Side-chain preferences of a minibinder against a Balneolaceae ATPase

The starting design is a 68-residue minibinder of four helices, directed at an ATPase from Balneolaceae, possibly a single domain of that protein. It sits with its first two helices against a helical stretch of the target and a neighbouring strand.

Target sequence: MKRQKNRFFKQERTRIYDDNRIDPYREQMKYKEPARCTGCSALFINGRWSWEDTNEAASEALCPACRRIEDHYPAGIVEVGGSFFEDHRFEIMHMVQNIARVESEEHPLERIMNVEDNEESTVVNTTGMHLARRIGHALEQAYDGELDISYDAENYVRVSWSR

Starting binder sequence: QTLKELRNDLLQNYTEEFARAYREIRRILKESADPAGKAEAYRILRENAGKLSDEELRFLTLYIKSRQ

Co-folded model of the target and the binder:
């Protein structure tokens, strides 16, 4: 892996932030399978959360995403701002919500927790780091502007996009 | 209902006519949010009212009122 080109190395670093081992809320060995999240009804089976159902009796649990929601402790913090953003707020936020919907359909732990509207910006808090990064990259790809992605010591991702 | 709640509801139901009116009203209010600017913004809102839903009208009315 370290012998790969810089492009592949950056991909590996991005995947590291998607790894369950760096998310303090994801502790897969704590769940007796099958388990059903009491907050969102996601099912934990075969080591993964999904929206599938089961005929088996499932134990009750609280998935990592719902635990973050309960604790008000996002994994991703996406700040969106700028005059262009404000002029096109409805189109841009519609795209953001669609990205989140698509992501959560395949990955129940990747959801928007809440959206905080301020005079100069909007903050989108997410339960997963991958969704936050995906939003940032989609904004840059669709609209250019300035994108900054930074990681702190507690494995939060901070995404800032403006135009 | 607050401006924030209306905005969130509209994300799934806004029309192109609303988006265009919103951008025009923003353009006007960025130049001047004094009573003259707001009067101009309200005129644009009235000109488009027949093409907007009740929620879209309520949002733009509150939006214009809220600008400083």

Nonpolar binder side chains gather around target F90, while basic ones face target D87, E91 and D117. Throughout, residues numbered above 68 belong to the target, and all mutations are in the binder. Each mutant is compared with the parent sequence, the best design at that point. The structures and effects on binding are computed predictions, presumably reasonable but not measured.

The first mutant is R26Y, at an arginine that lies against target E86 and forms a salt bridge with D87. The binder's predicted grip is greatly loosened, and the mutation is dropped. The mutant cannot be placed reliably on the target, but a plausible cause is the loss of positive charge beside an acidic patch.

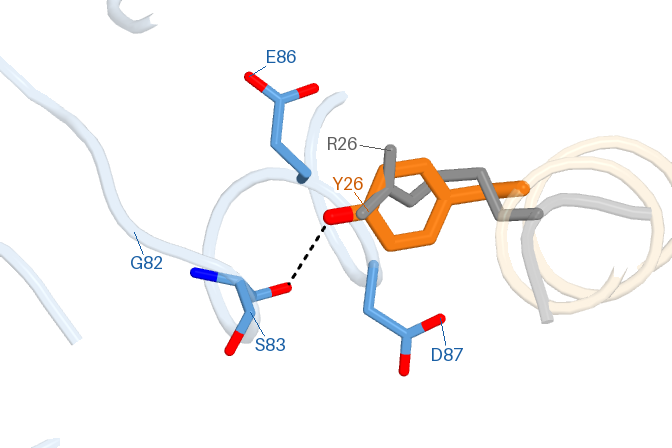
R26Y near target E86 and D87, with the old side chain in gray, the new one in orange and target residues in blue. Here and below, any dashes link polar atoms that lie close in one sampled model; the text follows the consensus of the predictions, so the two can differ.

L11Y replaces a first-helix leucine that touches target F90 and M93 and hydrogen bonds through its backbone to H94. Compared with the parent sequence, this mutant shows a large gain in predicted affinity and is carried forward. The tyrosine keeps those contacts, reaches Q97 and hydrogen bonds to R89 and D117. Binder Q12 also bonds to Q97, although K30 loses its links to S83 and D87. Tyrosine probably suits this site because its ring covers nonpolar surface while its hydroxyl meets the charged rim.

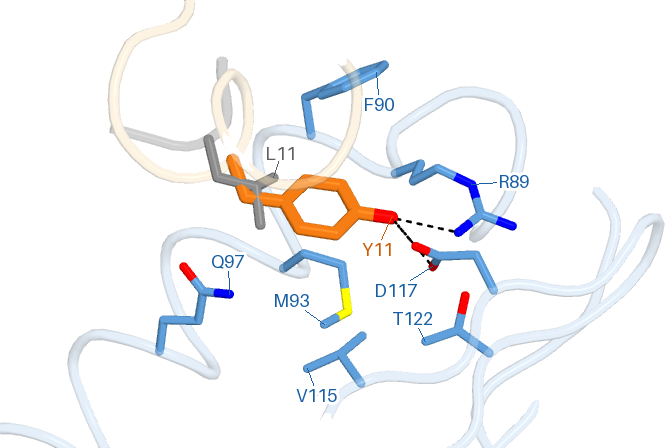
L11Y among target R89, F90, M93, Q97 and D117.

Y11T/Y14F/R67E changes that tyrosine, a loop tyrosine lying against target F90, E91 and H94, and an arginine paired with E119. The likely result is a large loss of affinity, so the parent sequence stands. F14 keeps the old contacts, but T11 retains only M93 and the backbone bond to H94, and the E119 salt bridge disappears. Both the shortened side chain and the charge reversal could contribute.

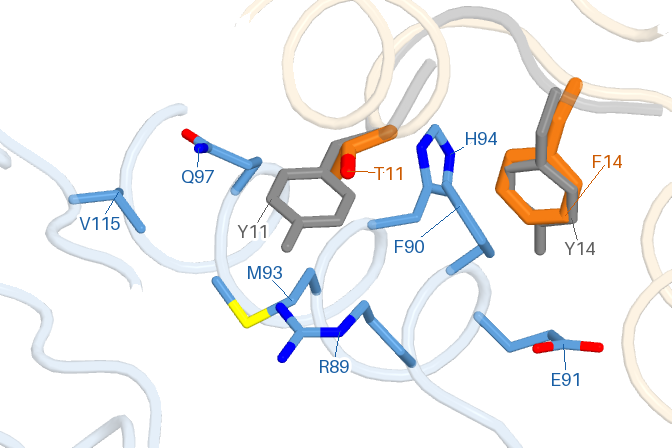
Y11T and Y14F with target R89, F90, E91, M93 and H94.

Y11F/E56Q removes the hydroxyl facing target R89 and D117 and neutralizes a fourth-helix glutamate that has no steady partner on the target. With this pair, predicted binding gets much worse. F11 still fills the site, touching R89, F90, M93, V115 and D117, but its side chain cannot hydrogen bond. This suggests that the hydroxyl matters, although an effect of E56Q cannot be excluded.

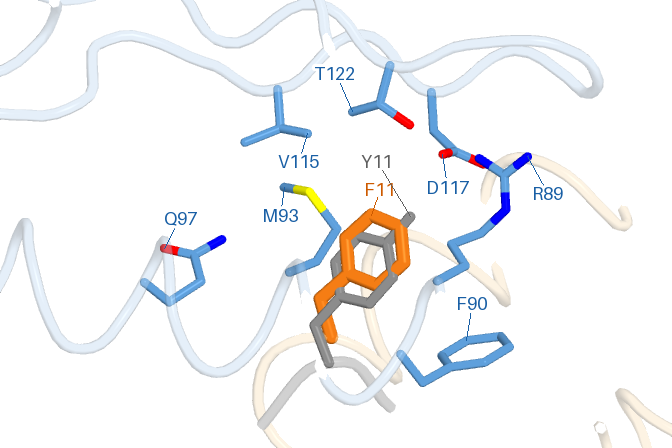
Y11F with target R89, F90, M93, V115 and D117.

R7Y/F18L/G50E alters an arginine that touches target F90 and pairs with D117, a phenylalanine also touching F90, and a third-helix glycine outside the interface. Modelled binding suffers. Y7 rests against R89 and D117 without a salt bridge, L18 still reaches F90, and binder Y22 loses its hydrogen bond to E86. The lost polar interactions may be responsible, but the mutations cannot be separated.

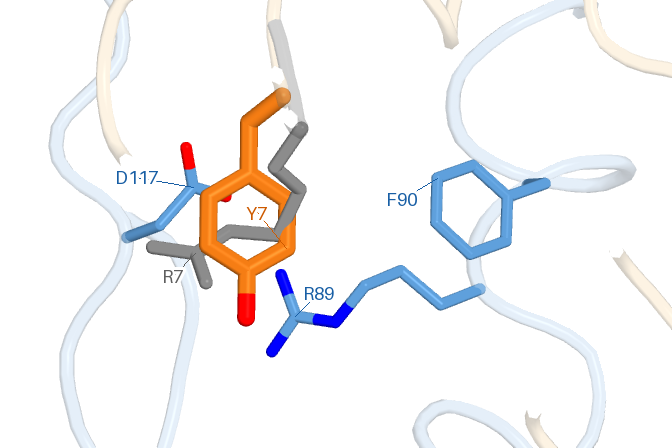
R7Y beside target R89, F90 and D117.

K4E/N8Q changes two first-helix residues: a lysine with no steady contact in the parent sequence, and an asparagine that grazes target Q97. The predicted grip tightens, and both mutations are kept. Q8 hydrogen bonds to D117 and the backbone of V115, and binder K30 regains its salt bridge with D87. The extra methylene of glutamine plausibly brings its amide within reach of the strand. E4 sits against the like-charged D117, so its contribution is unclear.

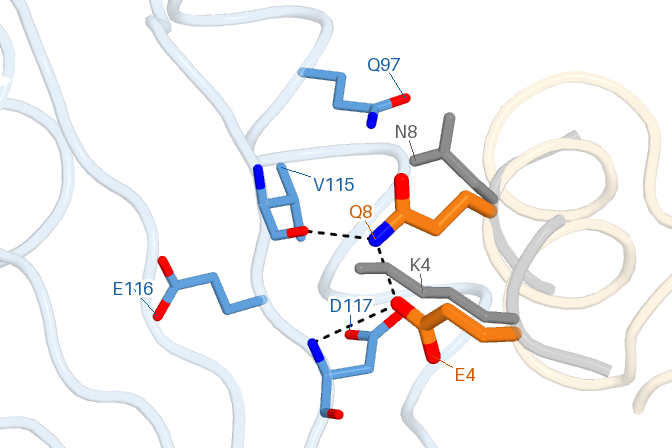
K4E and N8Q with target Q97, V115, E116 and D117.

Y22V replaces a second-helix tyrosine that touches target F90 and hydrogen bonds to the E86 backbone. Relative to the parent sequence, the mutant loses predicted affinity. Valine still meets F90 but cannot make the hydrogen bond, so the reach and polar tip of tyrosine appear useful here.

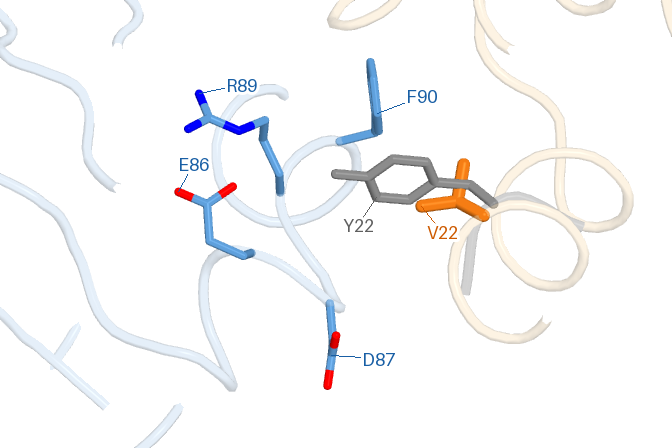
Y22V near target E86, D87, R89 and F90.

Q8N/Y11M shortens the glutamine bonded to target V115 and D117 and replaces the tyrosine bonded to R89 and D117. The expectation is a large loss of affinity. No dependable bound arrangement emerges, perhaps because both positions give up their hold on D117 at once.

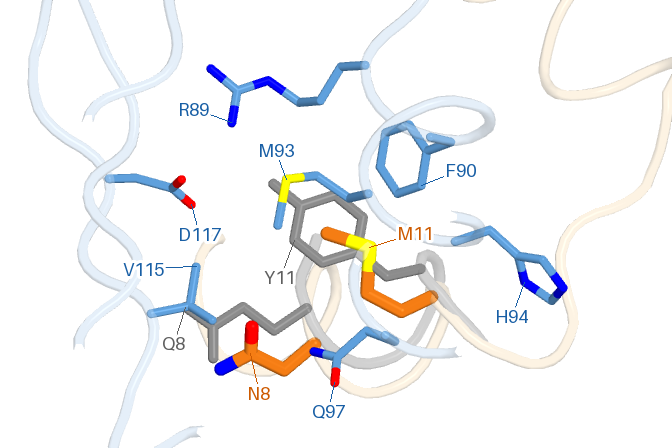
Q8N and Y11M with target R89, F90, M93, V115 and D117.

L10G/Q12F/Y14A changes a leucine touching target F90, the glutamine bonded to Q97, and the loop tyrosine against F90, E91 and H94. For this combination, predicted binding gets much worse, and the binder's position becomes uncertain. Glycine and alanine remove nonpolar surface around F90, and glycine may also destabilize the first helix, but this mutant alone does not identify the cause.

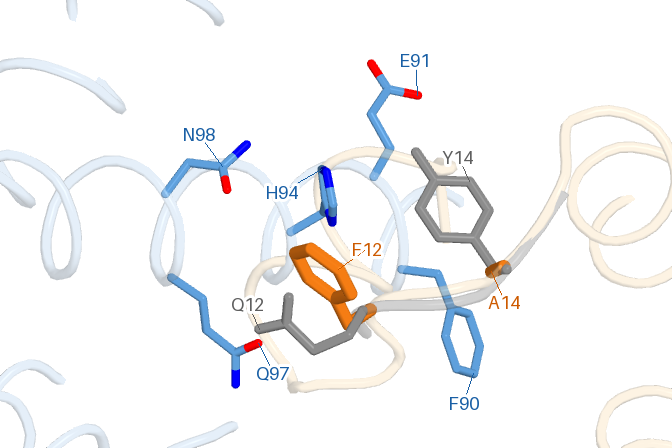
Q12F and Y14A, with the mutant laid onto the earlier design's pose, near target F90, E91, H94 and Q97.

Q8K/F59I replaces the glutamine bonded to the target strand and a fourth-helix phenylalanine touching F90. Computed binding suffers greatly. I59 still contacts F90, whereas K8 leaves V115 and D117 and only brushes Q97. A positive charge near D117 thus seems no substitute for the amide's hydrogen bonds, though the smaller I59 may also carry a cost.

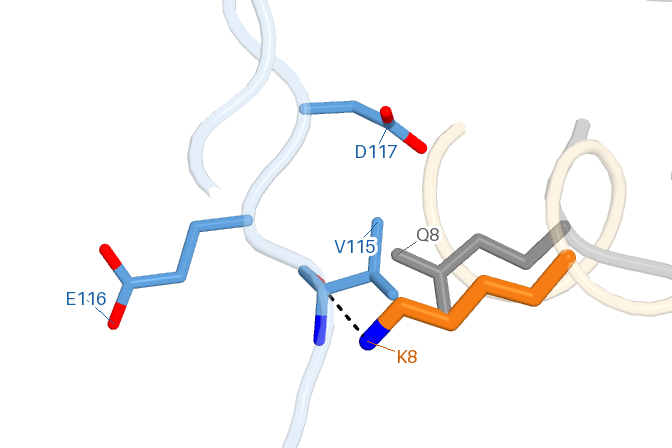
Q8K with target V115, E116 and D117.

R7M/F18Y alters the arginine lying along target R89, F90 and D117, together with the second-helix phenylalanine beside F90. The modelled grip is greatly loosened. Both new residues touch F90, and M7 also touches D117, so the contacts explain little. Losing a positive charge near D117 or burying a hydroxyl near F90 could each be unfavorable.

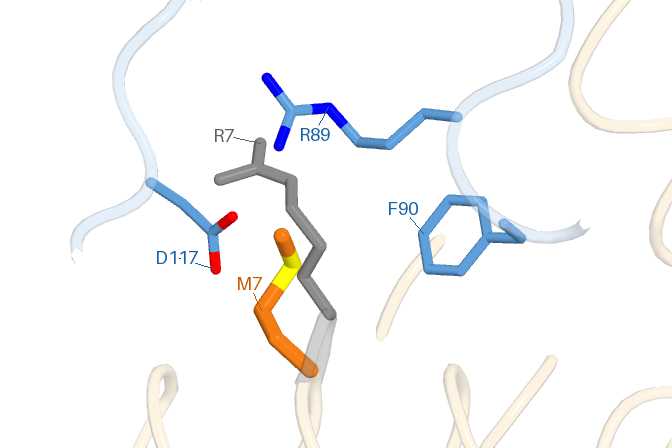
R7M beside target R89, F90 and D117.

E4Q/Y11R neutralizes the glutamate next to target D117 and replaces the tyrosine spanning R89, F90, M93 and D117. Against the parent sequence, the mutant shows a large loss of predicted affinity. Q4 touches N118, and R11 forms a salt bridge with D117 but leaves R89 and F90, while binder Q8 loses its bonds to the strand. The new ion pair apparently cannot make up for the network that is lost.

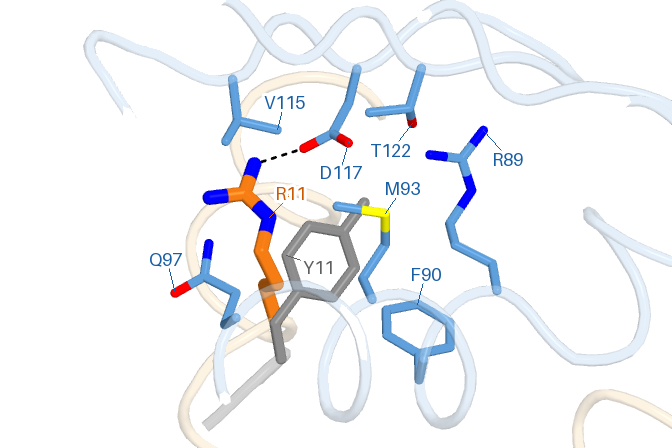
Y11R with target R89, F90, M93, V115 and D117.

R23H/R26Q changes two second-helix arginines, the first against target D87 and H88, the second against E86 and paired with D87. The probable outcome is a large loss of affinity. H23 hydrogen bonds to the D87 backbone, but Q26 only skims E86 and D87, and its salt bridge is gone. As with R26Y, the acidic patch appears to prefer long, positively charged partners.

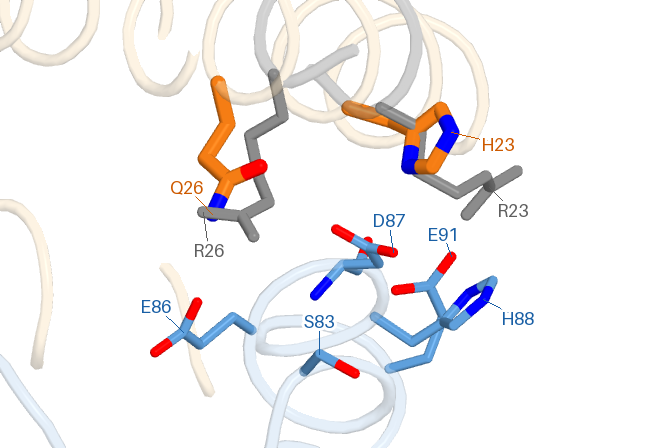
R23H and R26Q with target E86, D87, H88 and E91.

Q12F/Y14A/Y42R changes the glutamine bonded to target Q97, the loop tyrosine against F90, E91 and H94, and a third-helix tyrosine with no lasting target contact. Here predicted binding gets better, and the mutant becomes the parent sequence. F12 lies against Q97, A14 hardly reaches F90, and binder R23 gains a hydrogen bond to H88, while Y11 loses H94 and Q97. These contacts do not readily explain the gain. Since Q12F/Y14A fares poorly alongside L10G, the glycine is the likely liability in that earlier mutant, although a benefit from Y42R is also possible.

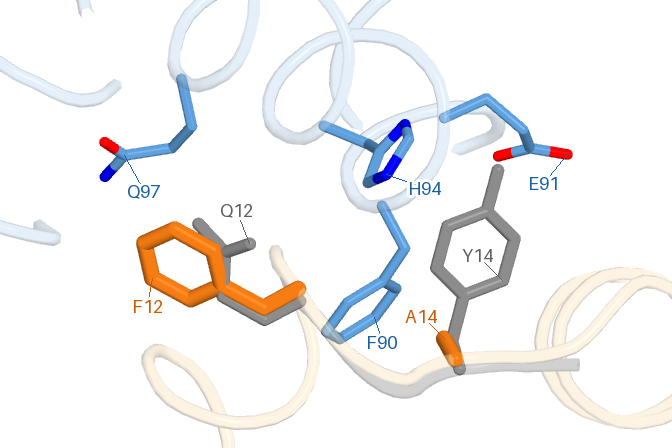
Q12F and Y14A with target F90, E91, H94 and Q97.

Q8M/Y22W/R26Y replaces the glutamine bonded to target V115 and D117, the tyrosine bonded to E86, and the arginine paired with D87. Predicted binding suffers. W22 preserves the E86 bond and F90 contact, but M8 merely touches V115 and Y26 merely touches E86, so lost polar interactions are the likely cost. Binder R27 now pairs with D87, which may help explain why the decline is milder than for R26Y alone in the starting design.

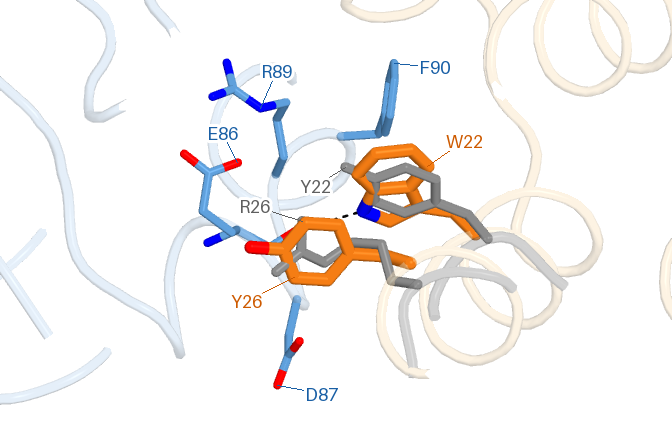
Y22W and R26Y with target E86, D87, R89 and F90.

R7L puts leucine in place of the arginine along target R89, F90 and D117. The predicted grip is greatly loosened, and no trustworthy placement is found. Together with the tyrosine and methionine mutants, this suggests that a long, positive side chain near D117 is worth any repulsion from R89.

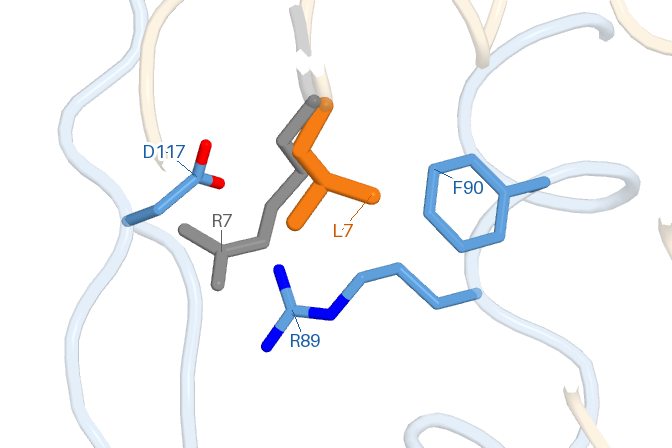
R7L, with the mutant laid onto the earlier design's pose, beside target R89, F90 and D117.

The best design overall carries K4E/N8Q/L11Y/Q12F/Y14A/Y42R. Its interface is modelled with confidence, and it is predicted to bind far better than the starting design.

Final binder sequence: QTLEELRQDLYFNATEEFARAYREIRRILKESADPAGKAEARRILRENAGKLSDEELRFLTLYIKSRQ

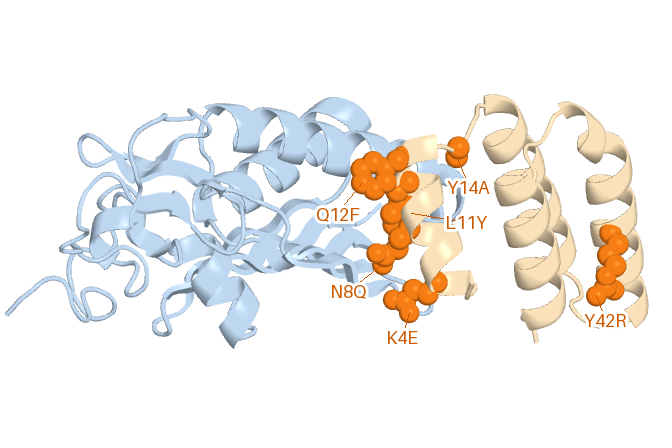
The whole final complex, with the target in pale blue, the binder in pale orange and side chains that differ from the start as orange spheres.

The predictions favor a binder that surrounds target F90 with nonpolar side chains, here L10, Y11, F18, Y22 and F59, and anchors itself with polar contacts on either side. Toward the strand, they favor tyrosine at binder position 11 for bonds to R89 and D117, glutamine at 8 to reach the V115 backbone and D117, and arginine at 7. Toward the acidic patch, they favor a large hydrogen-bonding ring at 22 for the E86 backbone, and basic residues at 23, 26 and 30 facing D87 and E91. Binder position 14 need not be bulky, at least alongside F12 and R42. The changes to avoid are removing positive charge at 7 or 26, probably placing glycine at 10, and substituting side chains at 8, 11 or 22 that still touch the target but give up its hydrogen bonds.